The chemical problem here is how to cover a helical surface where greasy side chains sit beside charged and polar ones. A binder has to bury the former without leaving the latter short of partners. The target is a tetratricopeptide repeat protein from Bacillus, possibly just one domain of it, and the binder is a nanobody.

Target sequence: MKDEYMTPITYYIRAERQFPGISVSIEKAEFQFKMAEVYYHMKMTIVSMYFAERAYNIYKKYELYSVRLIQCHFVIAGNYDDLENHEKALPHLNQALRGA

Starting nanobody: QVQLVESGGGLVQAGGSLRLSCAASGNISSLNVVGWYRQTPGSQRELVATILIFRRSGAGNTNYVDSVKGRFTISGDNAKNTVYLQMSSLKPEDTAVYYCNLLMFDRATVRVYSYWGQGTQVTVSS

Folding the sequences together gives this model.
Amino acid sequence: MKDEYMTPITYYIRAERQFPGISVSIEKAEFQFKMAEVYYHMKMTIVSMYFAERAYNIYKKYELYSVRLIQCHFVIAGNYDDLENHEKALPHLNQALRGA
Amino acid sequence: QVQLVESGGGLVQAGGSLRLSCAASGNISSLNVVGWYRQTPGSQRELVATILIFRRSGAGNTNYVDSVKGRFTISGDNAKNTVYLQMSSLKPEDTAVYYCNLLMFDRATVRVYSYWGQGTQVTVSS
Repeated sequence: MKDEYMTPITYYIRAERQFPGISVSIEKAEFQFKMAEVYYHMKMTIVSMYFAERAYNIYKKYELYSVRLIQCHFVIAGNYDDLENHEKALPHLNQALRGA
Repeated sequence: QVQLVESGGGLVQAGGSLRLSCAASGNISSLNVVGWYRQTPGSQRELVATILIFRRSGAGNTNYVDSVKGRFTISGDNAKNTVYLQMSSLKPEDTAVYYCNLLMFDRATVRVYSYWGQGTQVTVSS
């Protein structure tokens, strides 16, 4: 079982060599993910999902932090589940399984 | 925290059947995914079947790897916090340690957590 509680400095060093400017983009994605969490707690589902989608797109672009991709899908699915919209939640859960 | 306990493994002849159980203890969220995996020595764990569980609305979608379609059935019992893998028409190739995995969305932390059981041995003799 792997924990995601920390982004190792080695990820930043390797990623910056391959993709200059990536550390700034990752900081932005982490901020957006934090906003998705905050707005999820506030029951602002559309705003929460907006930030989760934006964070997801950055994480996916650099193919880093596969655990974060899973987290983004589950945050979106959690928002849809709270709205009782299981039809829209299902695709995100299926995609999270593929990123495991 | 959450603990998973697999049971139902054993020795069975080819063509036989077994039902595996994965019982979860602890506080389980209404949004989770349970998967059965299997592993032989020297290989990576292989996903076998998944079930999407919406606890408030009951069991969700199921998916299977091609090699077990039509022979294995995954199902859930929300009242018992248990997921089953019904295995029929067993083949020697199904011999493995079977593990259940729970991916659970915790609404308090807005995080996904992964839990594994200790596994149960299934041995299919020819």

Numbering runs sequentially along each chain, rather than following an antibody scheme. Every structure and outcome below is a model's prediction, untested by experiment. Mutations are always in the nanobody, and each design is compared with the best so far, the baseline.

## Design 1: V33L, R111P

If the binder undergoes V33L and R111P, its complex is predicted to form far less readily. V33 in CDR1 originally rests against target L97, and R111 in CDR3 pairs with target E37. The variant has no reliable pose, so crowding by leucine and backbone strain from proline are only guesses.

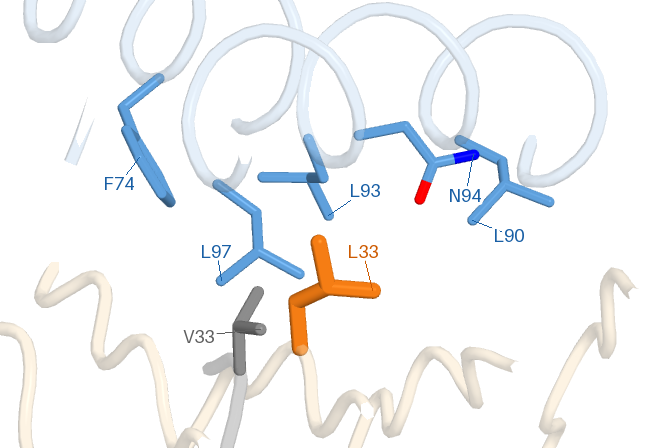
V33L near target L93 and L97, with the old side chain gray, the new one orange and target residues blue. Each close-up shows one of several predicted models, with close polar atoms joined by dashes; the discussion ignores those that don't recur across predictions.

## Design 2: V33Y, F105N

With V33Y and F105N, the modelled complex seems far more loosely bound. F105 in CDR3 normally lies against target Y40, F74, V75 and G78, a surface that small, polar asparagine should cover poorly. Tyrosine also adds bulk at 33, and without a dependable pose I can't separate the effects.

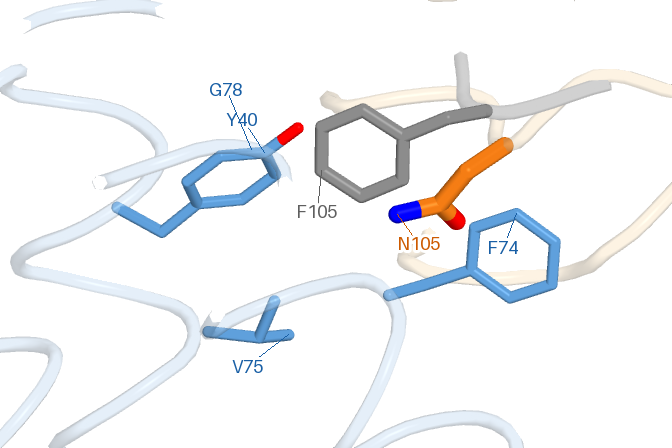
F105N with target Y40, F74, V75 and G78.

## Design 3: S57R, F105Y, R111K

So here's the deal with S57R, F105Y and R111K: predicted binding is far worse, with no trustworthy pose. Arginine replaces the CDR2 serine that hydrogen-bonds to target H86, tyrosine brings a hydroxyl to a greasy patch, and lysine keeps the charge at 111. Any could contribute.

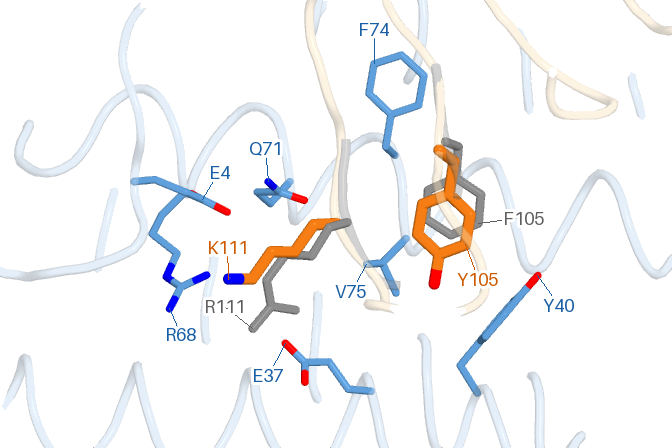
F105Y and R111K laid onto the earlier design's pose, near target E37, Y40 and F74.

## Design 4: L103G

After L103G, the complex is expected to form far less readily. This CDR3 leucine touches target F74, and the glycine variant finds no convincing pose. Removing the side chain probably both uncovers that ring and loosens the loop.

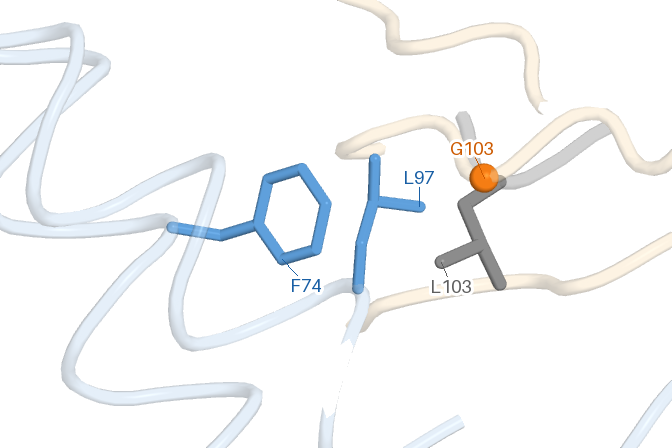
L103G with target F74 and L97.

## Design 5: R111F

With R111F, the predicted complex seems more loosely bound. Arginine bridges to target E37, though it also sits near the like charge of target R68. Phenylalanine instead leans on target Q71, and an aromatic ring may be a poor match for these polar neighbours.

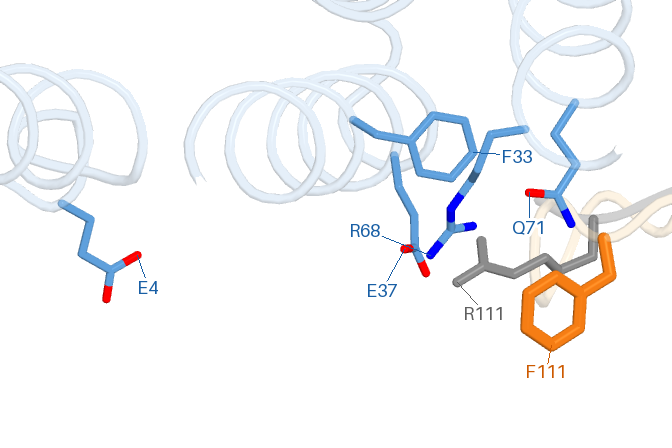
R111F with target E37, R68 and Q71.

## Design 6: T50F

The T50F variant is predicted to bind better and becomes the baseline. Threonine at this CDR2 position touches target L97, while phenylalanine reaches N94 as well. Binder L103 also gains contact with L97, so fuller burial of that leucine may explain the improvement.

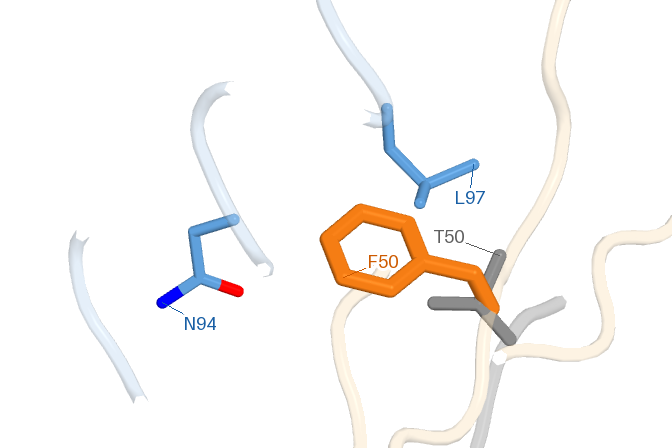
T50F with target N94 and L97.

## Design 7: V33A, F50T, R111D

With V33A, F50T and R111D, the complex should form more readily in the model, making this the baseline. A33 keeps target L97 but loses F74, and the restored T50 hydrogen-bonds to target N94. D111 trades the E37 salt bridge and some packing for a hydrogen bond to target Q71, while removing the repulsion with R68. Framework Y37 also gains a hydrogen bond to the backbone of target L97. No single mutation can claim the credit.

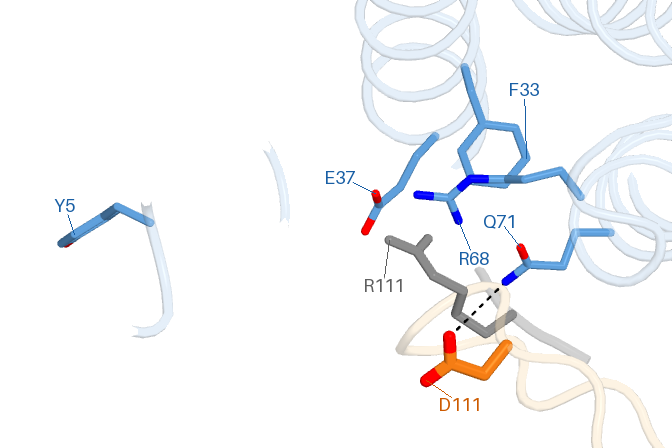
R111D with target F33, E37, R68 and Q71.

## Design 8: T50F

With T50F on this background, the modelled complex seems about as tightly bound, and the baseline stays. The ring spreads across target L90, L93, N94 and L97, but the N94 hydrogen bond goes, and binder L52 and F54 lose target L90. Gains and losses plausibly cancel: the same mutation can behave differently as its surroundings change.

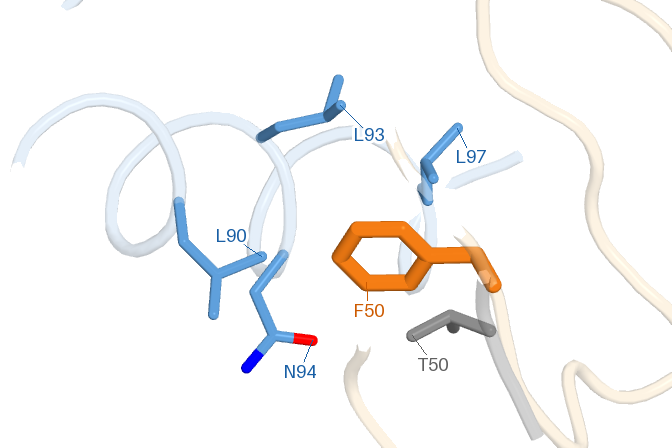
T50F with target L90, L93, N94 and L97.

## Design 9: A33V, L52P

For A33V with L52P, the prediction is better binding, and both carry forward. Valine adds target L93 to its L97 contact, while proline in CDR2 keeps L90 and releases L93. Binder L31 picks up target D81 and L93, and R55 gains a backbone hydrogen bond to D81. Proline may favorably shape the loop, though valine's extra packing could matter as much.

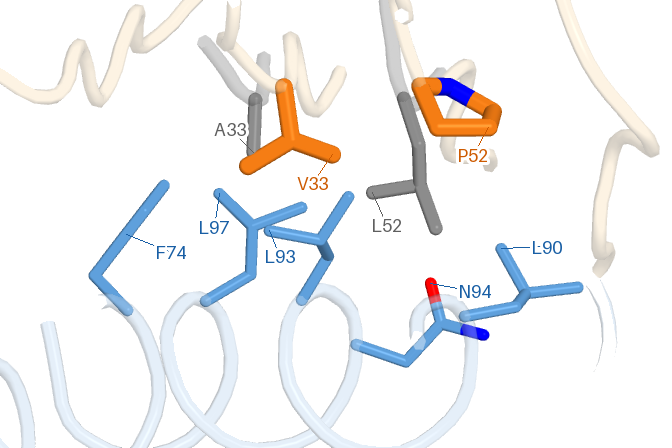
L52P and A33V with target L90, L93 and L97.

## Design 10: G35D, S57F, N101D

If the binder takes G35D, S57F and N101D, its complex is predicted to form far less readily. G35 and N101 only graze target L97, so the aspartates may put charge beside a greasy surface. F57 cannot keep serine's hydrogen bond to target H86. No credible pose emerges to distinguish these explanations.

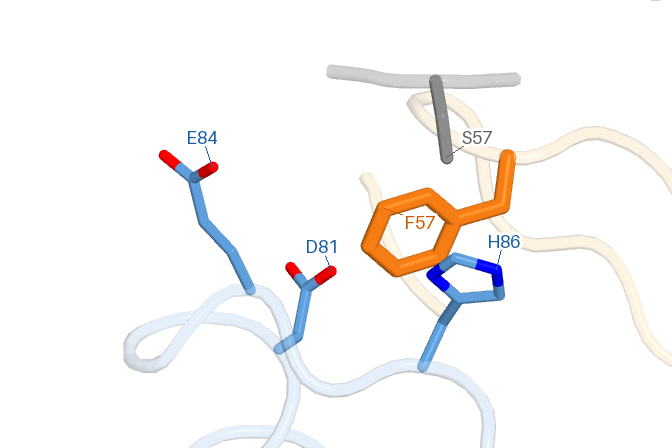
S57F with target D81, E84 and H86.

## Design 11: P52F, R55G

With P52F and R55G, the computed complex seems more loosely bound. F52 extends from target L90 to L93 and N94, but binder T50 loses its hydrogen bond to N94. G55 gives up arginine's salt bridge to target D82 and backbone hydrogen bond to D81. The added packing apparently fails to repay the polar losses.

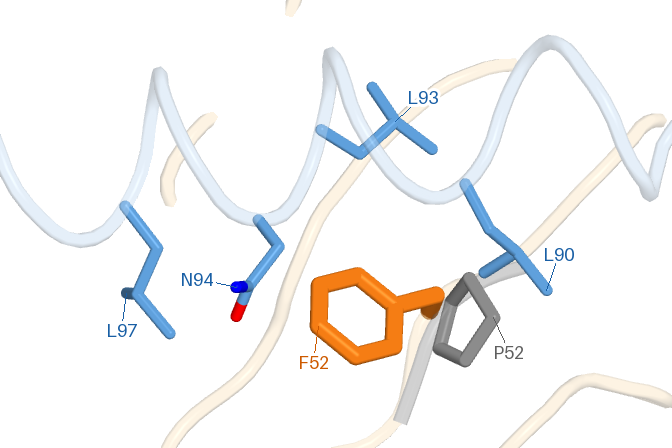
P52F with target L90, L93, N94 and L97.

## Design 12: S57P, M104I, D111R

Here's the deal with S57P, M104I and D111R: expected binding is far worse. P57 loses target H86, and neither residue at 104 makes lasting target contact. R111 swaps the hydrogen bond to target Q71 for salt bridges to E4 and E37, but again sits near R68. New salt bridges don't rescue this combination.

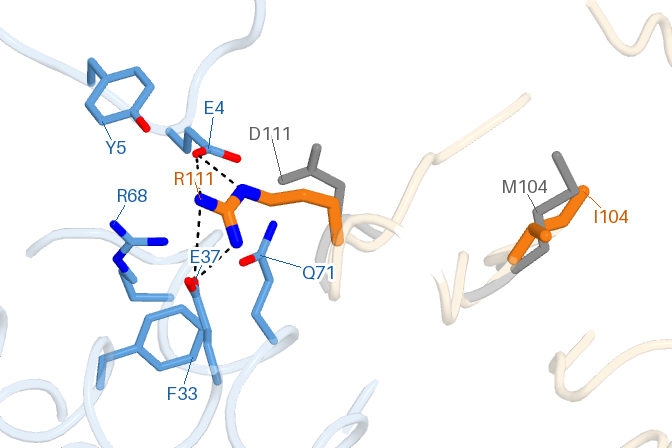
D111R and M104I, with target E4, E37, R68 and Q71.

## Design 13: L31M

After L31M, the modelled complex forms less readily. In CDR1, leucine touches target F74, A77, D81 and L93; methionine keeps A77 and L93 and adds G78, but drops the others. Binder R55 and R56 also lose their salt bridges, suggesting that leucine's branched shape helps seat the neighbouring loop.

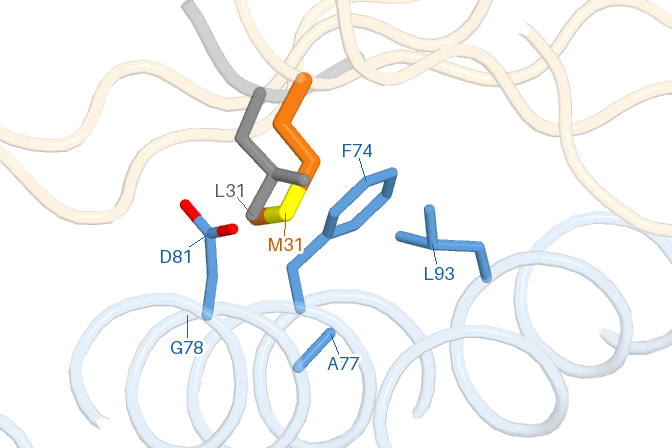
L31M with target F74, A77, G78, D81 and L93.

## Design 14: N32L

With N32L, the predicted complex seems far more loosely bound. This CDR1 asparagine just brushes target L93, and leucine makes no stable contact, so direct interactions don't explain the drop. Binder L31 and R55 lose their hold on target D81, hinting that N32 supports loop shape.

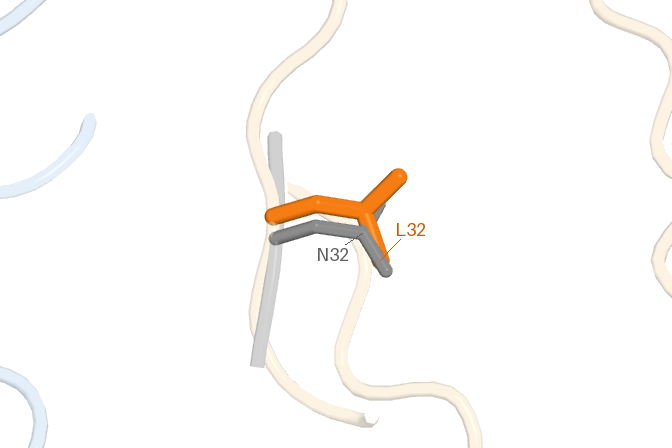
N32L, with no target residue close enough to draw.

## Design 15: P52I

The P52I variant is predicted to bind worse. Isoleucine touches target L93 instead of L90, while binder Y37 and T50 lose their hydrogen bonds to the target. Proline's compact, constrained ring may position this region better.

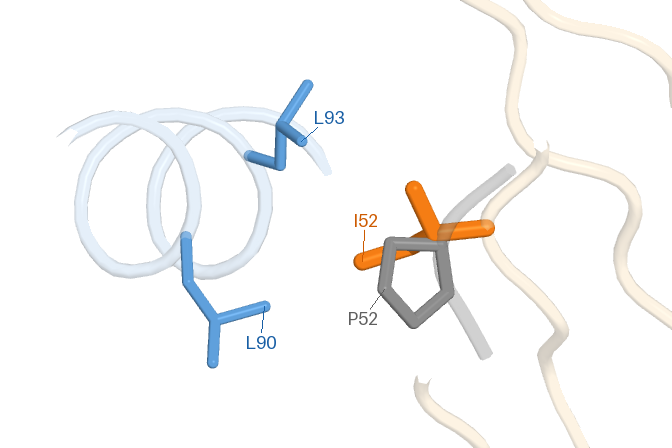
P52I with target L90 and L93.

## Design 16: F54V, L103I, R107V

Given F54V, L103I and R107V, the complex is expected to form far less readily, and no firm pose is found. In the baseline, F54 covers target D81, H86, A89 and L93, while L103 fits against F74, A96, L97 and A100. R107 bridges to target D81 and D82 and hydrogen-bonds to Y40, which valine's side chain cannot do. All three changes are plausible culprits.

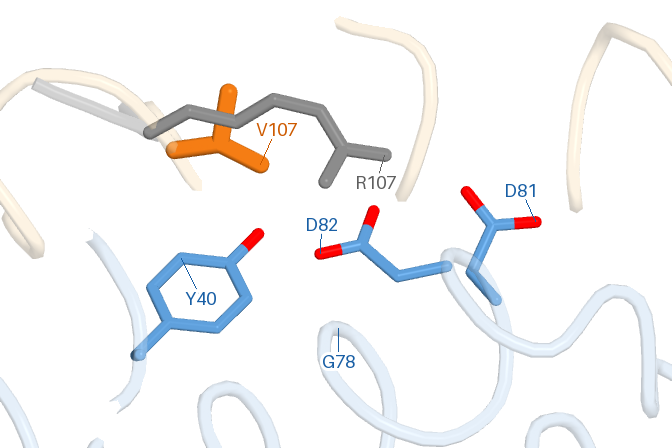
R107V with target Y40, G78, D81 and D82.

## Design 17: F105A

With F105A, the modelled complex seems far more loosely bound. Alanine retains target F74 but no longer reaches Y40 or V75. This isolated change suggests that the patch needs a large nonpolar side chain, consistent with the earlier designs carrying asparagine or tyrosine here.

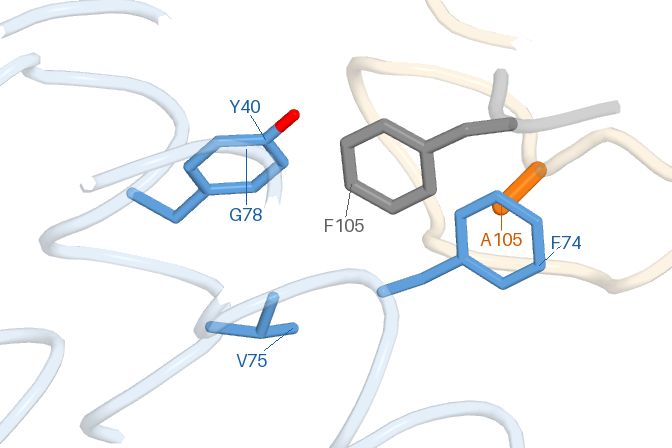
F105A with target Y40, F74, V75 and G78.

## Design 18: V112I

As for V112I, predicted binding is far worse. Both side chains at this CDR3 position touch target I70, Q71 and F74, so those contacts don't explain it. Binder D111 loses its hydrogen bond to Q71, perhaps because the extra carbon nudges the loop out of place.

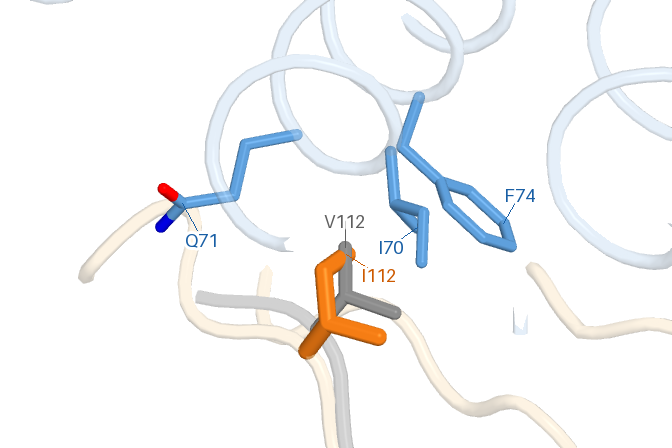
V112I with target I70, Q71 and F74.

## What this target wants

Design 9 is the best overall, with a confidently modelled interface and far better predicted binding than the start. Its net changes are just L52P and R111D.

Final nanobody: QVQLVESGGGLVQAGGSLRLSCAASGNISSLNVVGWYRQTPGSQRELVATIPIFRRSGAGNTNYVDSVKGRFTISGDNAKNTVYLQMSSLKPEDTAVYYCNLLMFDRATVDVYSYWGQGTQVTVSS

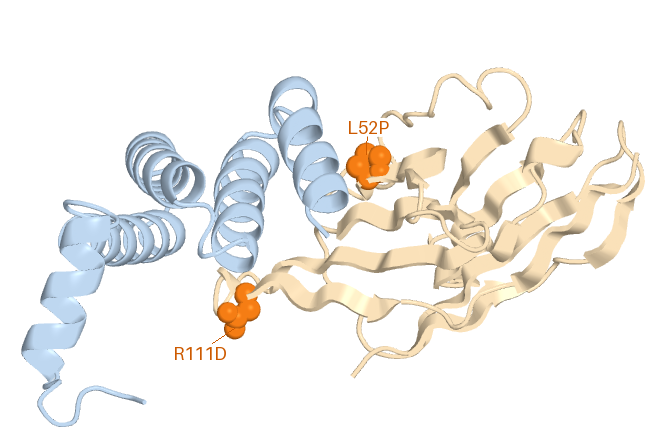
The final complex, with the target pale blue, the binder pale orange and side chains that differ from the start as orange spheres.

The predictions favor closely fitted nonpolar side chains over the target's greasy stretch from F74 to L97. On the binder, single mutations support L31, P52, L103, F105 and V112, while V33 and F54 complete the packing. Position 50 accepts threonine or phenylalanine, depending on context.

Around that core, the favored design places R55, R56 and R107 against the target's acidic D81, D82 and E84. Binder T50, S57 and D111 hydrogen-bond to target N94, H86 and Q71, respectively. These assignments are less certain, since most rest on contacts or combined mutations.

The predictions argue against stripping side chains from 103 or 105, enlarging 52 or 112, and replacing N32 with leucine. Above all, they disfavor adding hydrophobic bulk at the expense of nearby hydrogen bonds and salt bridges.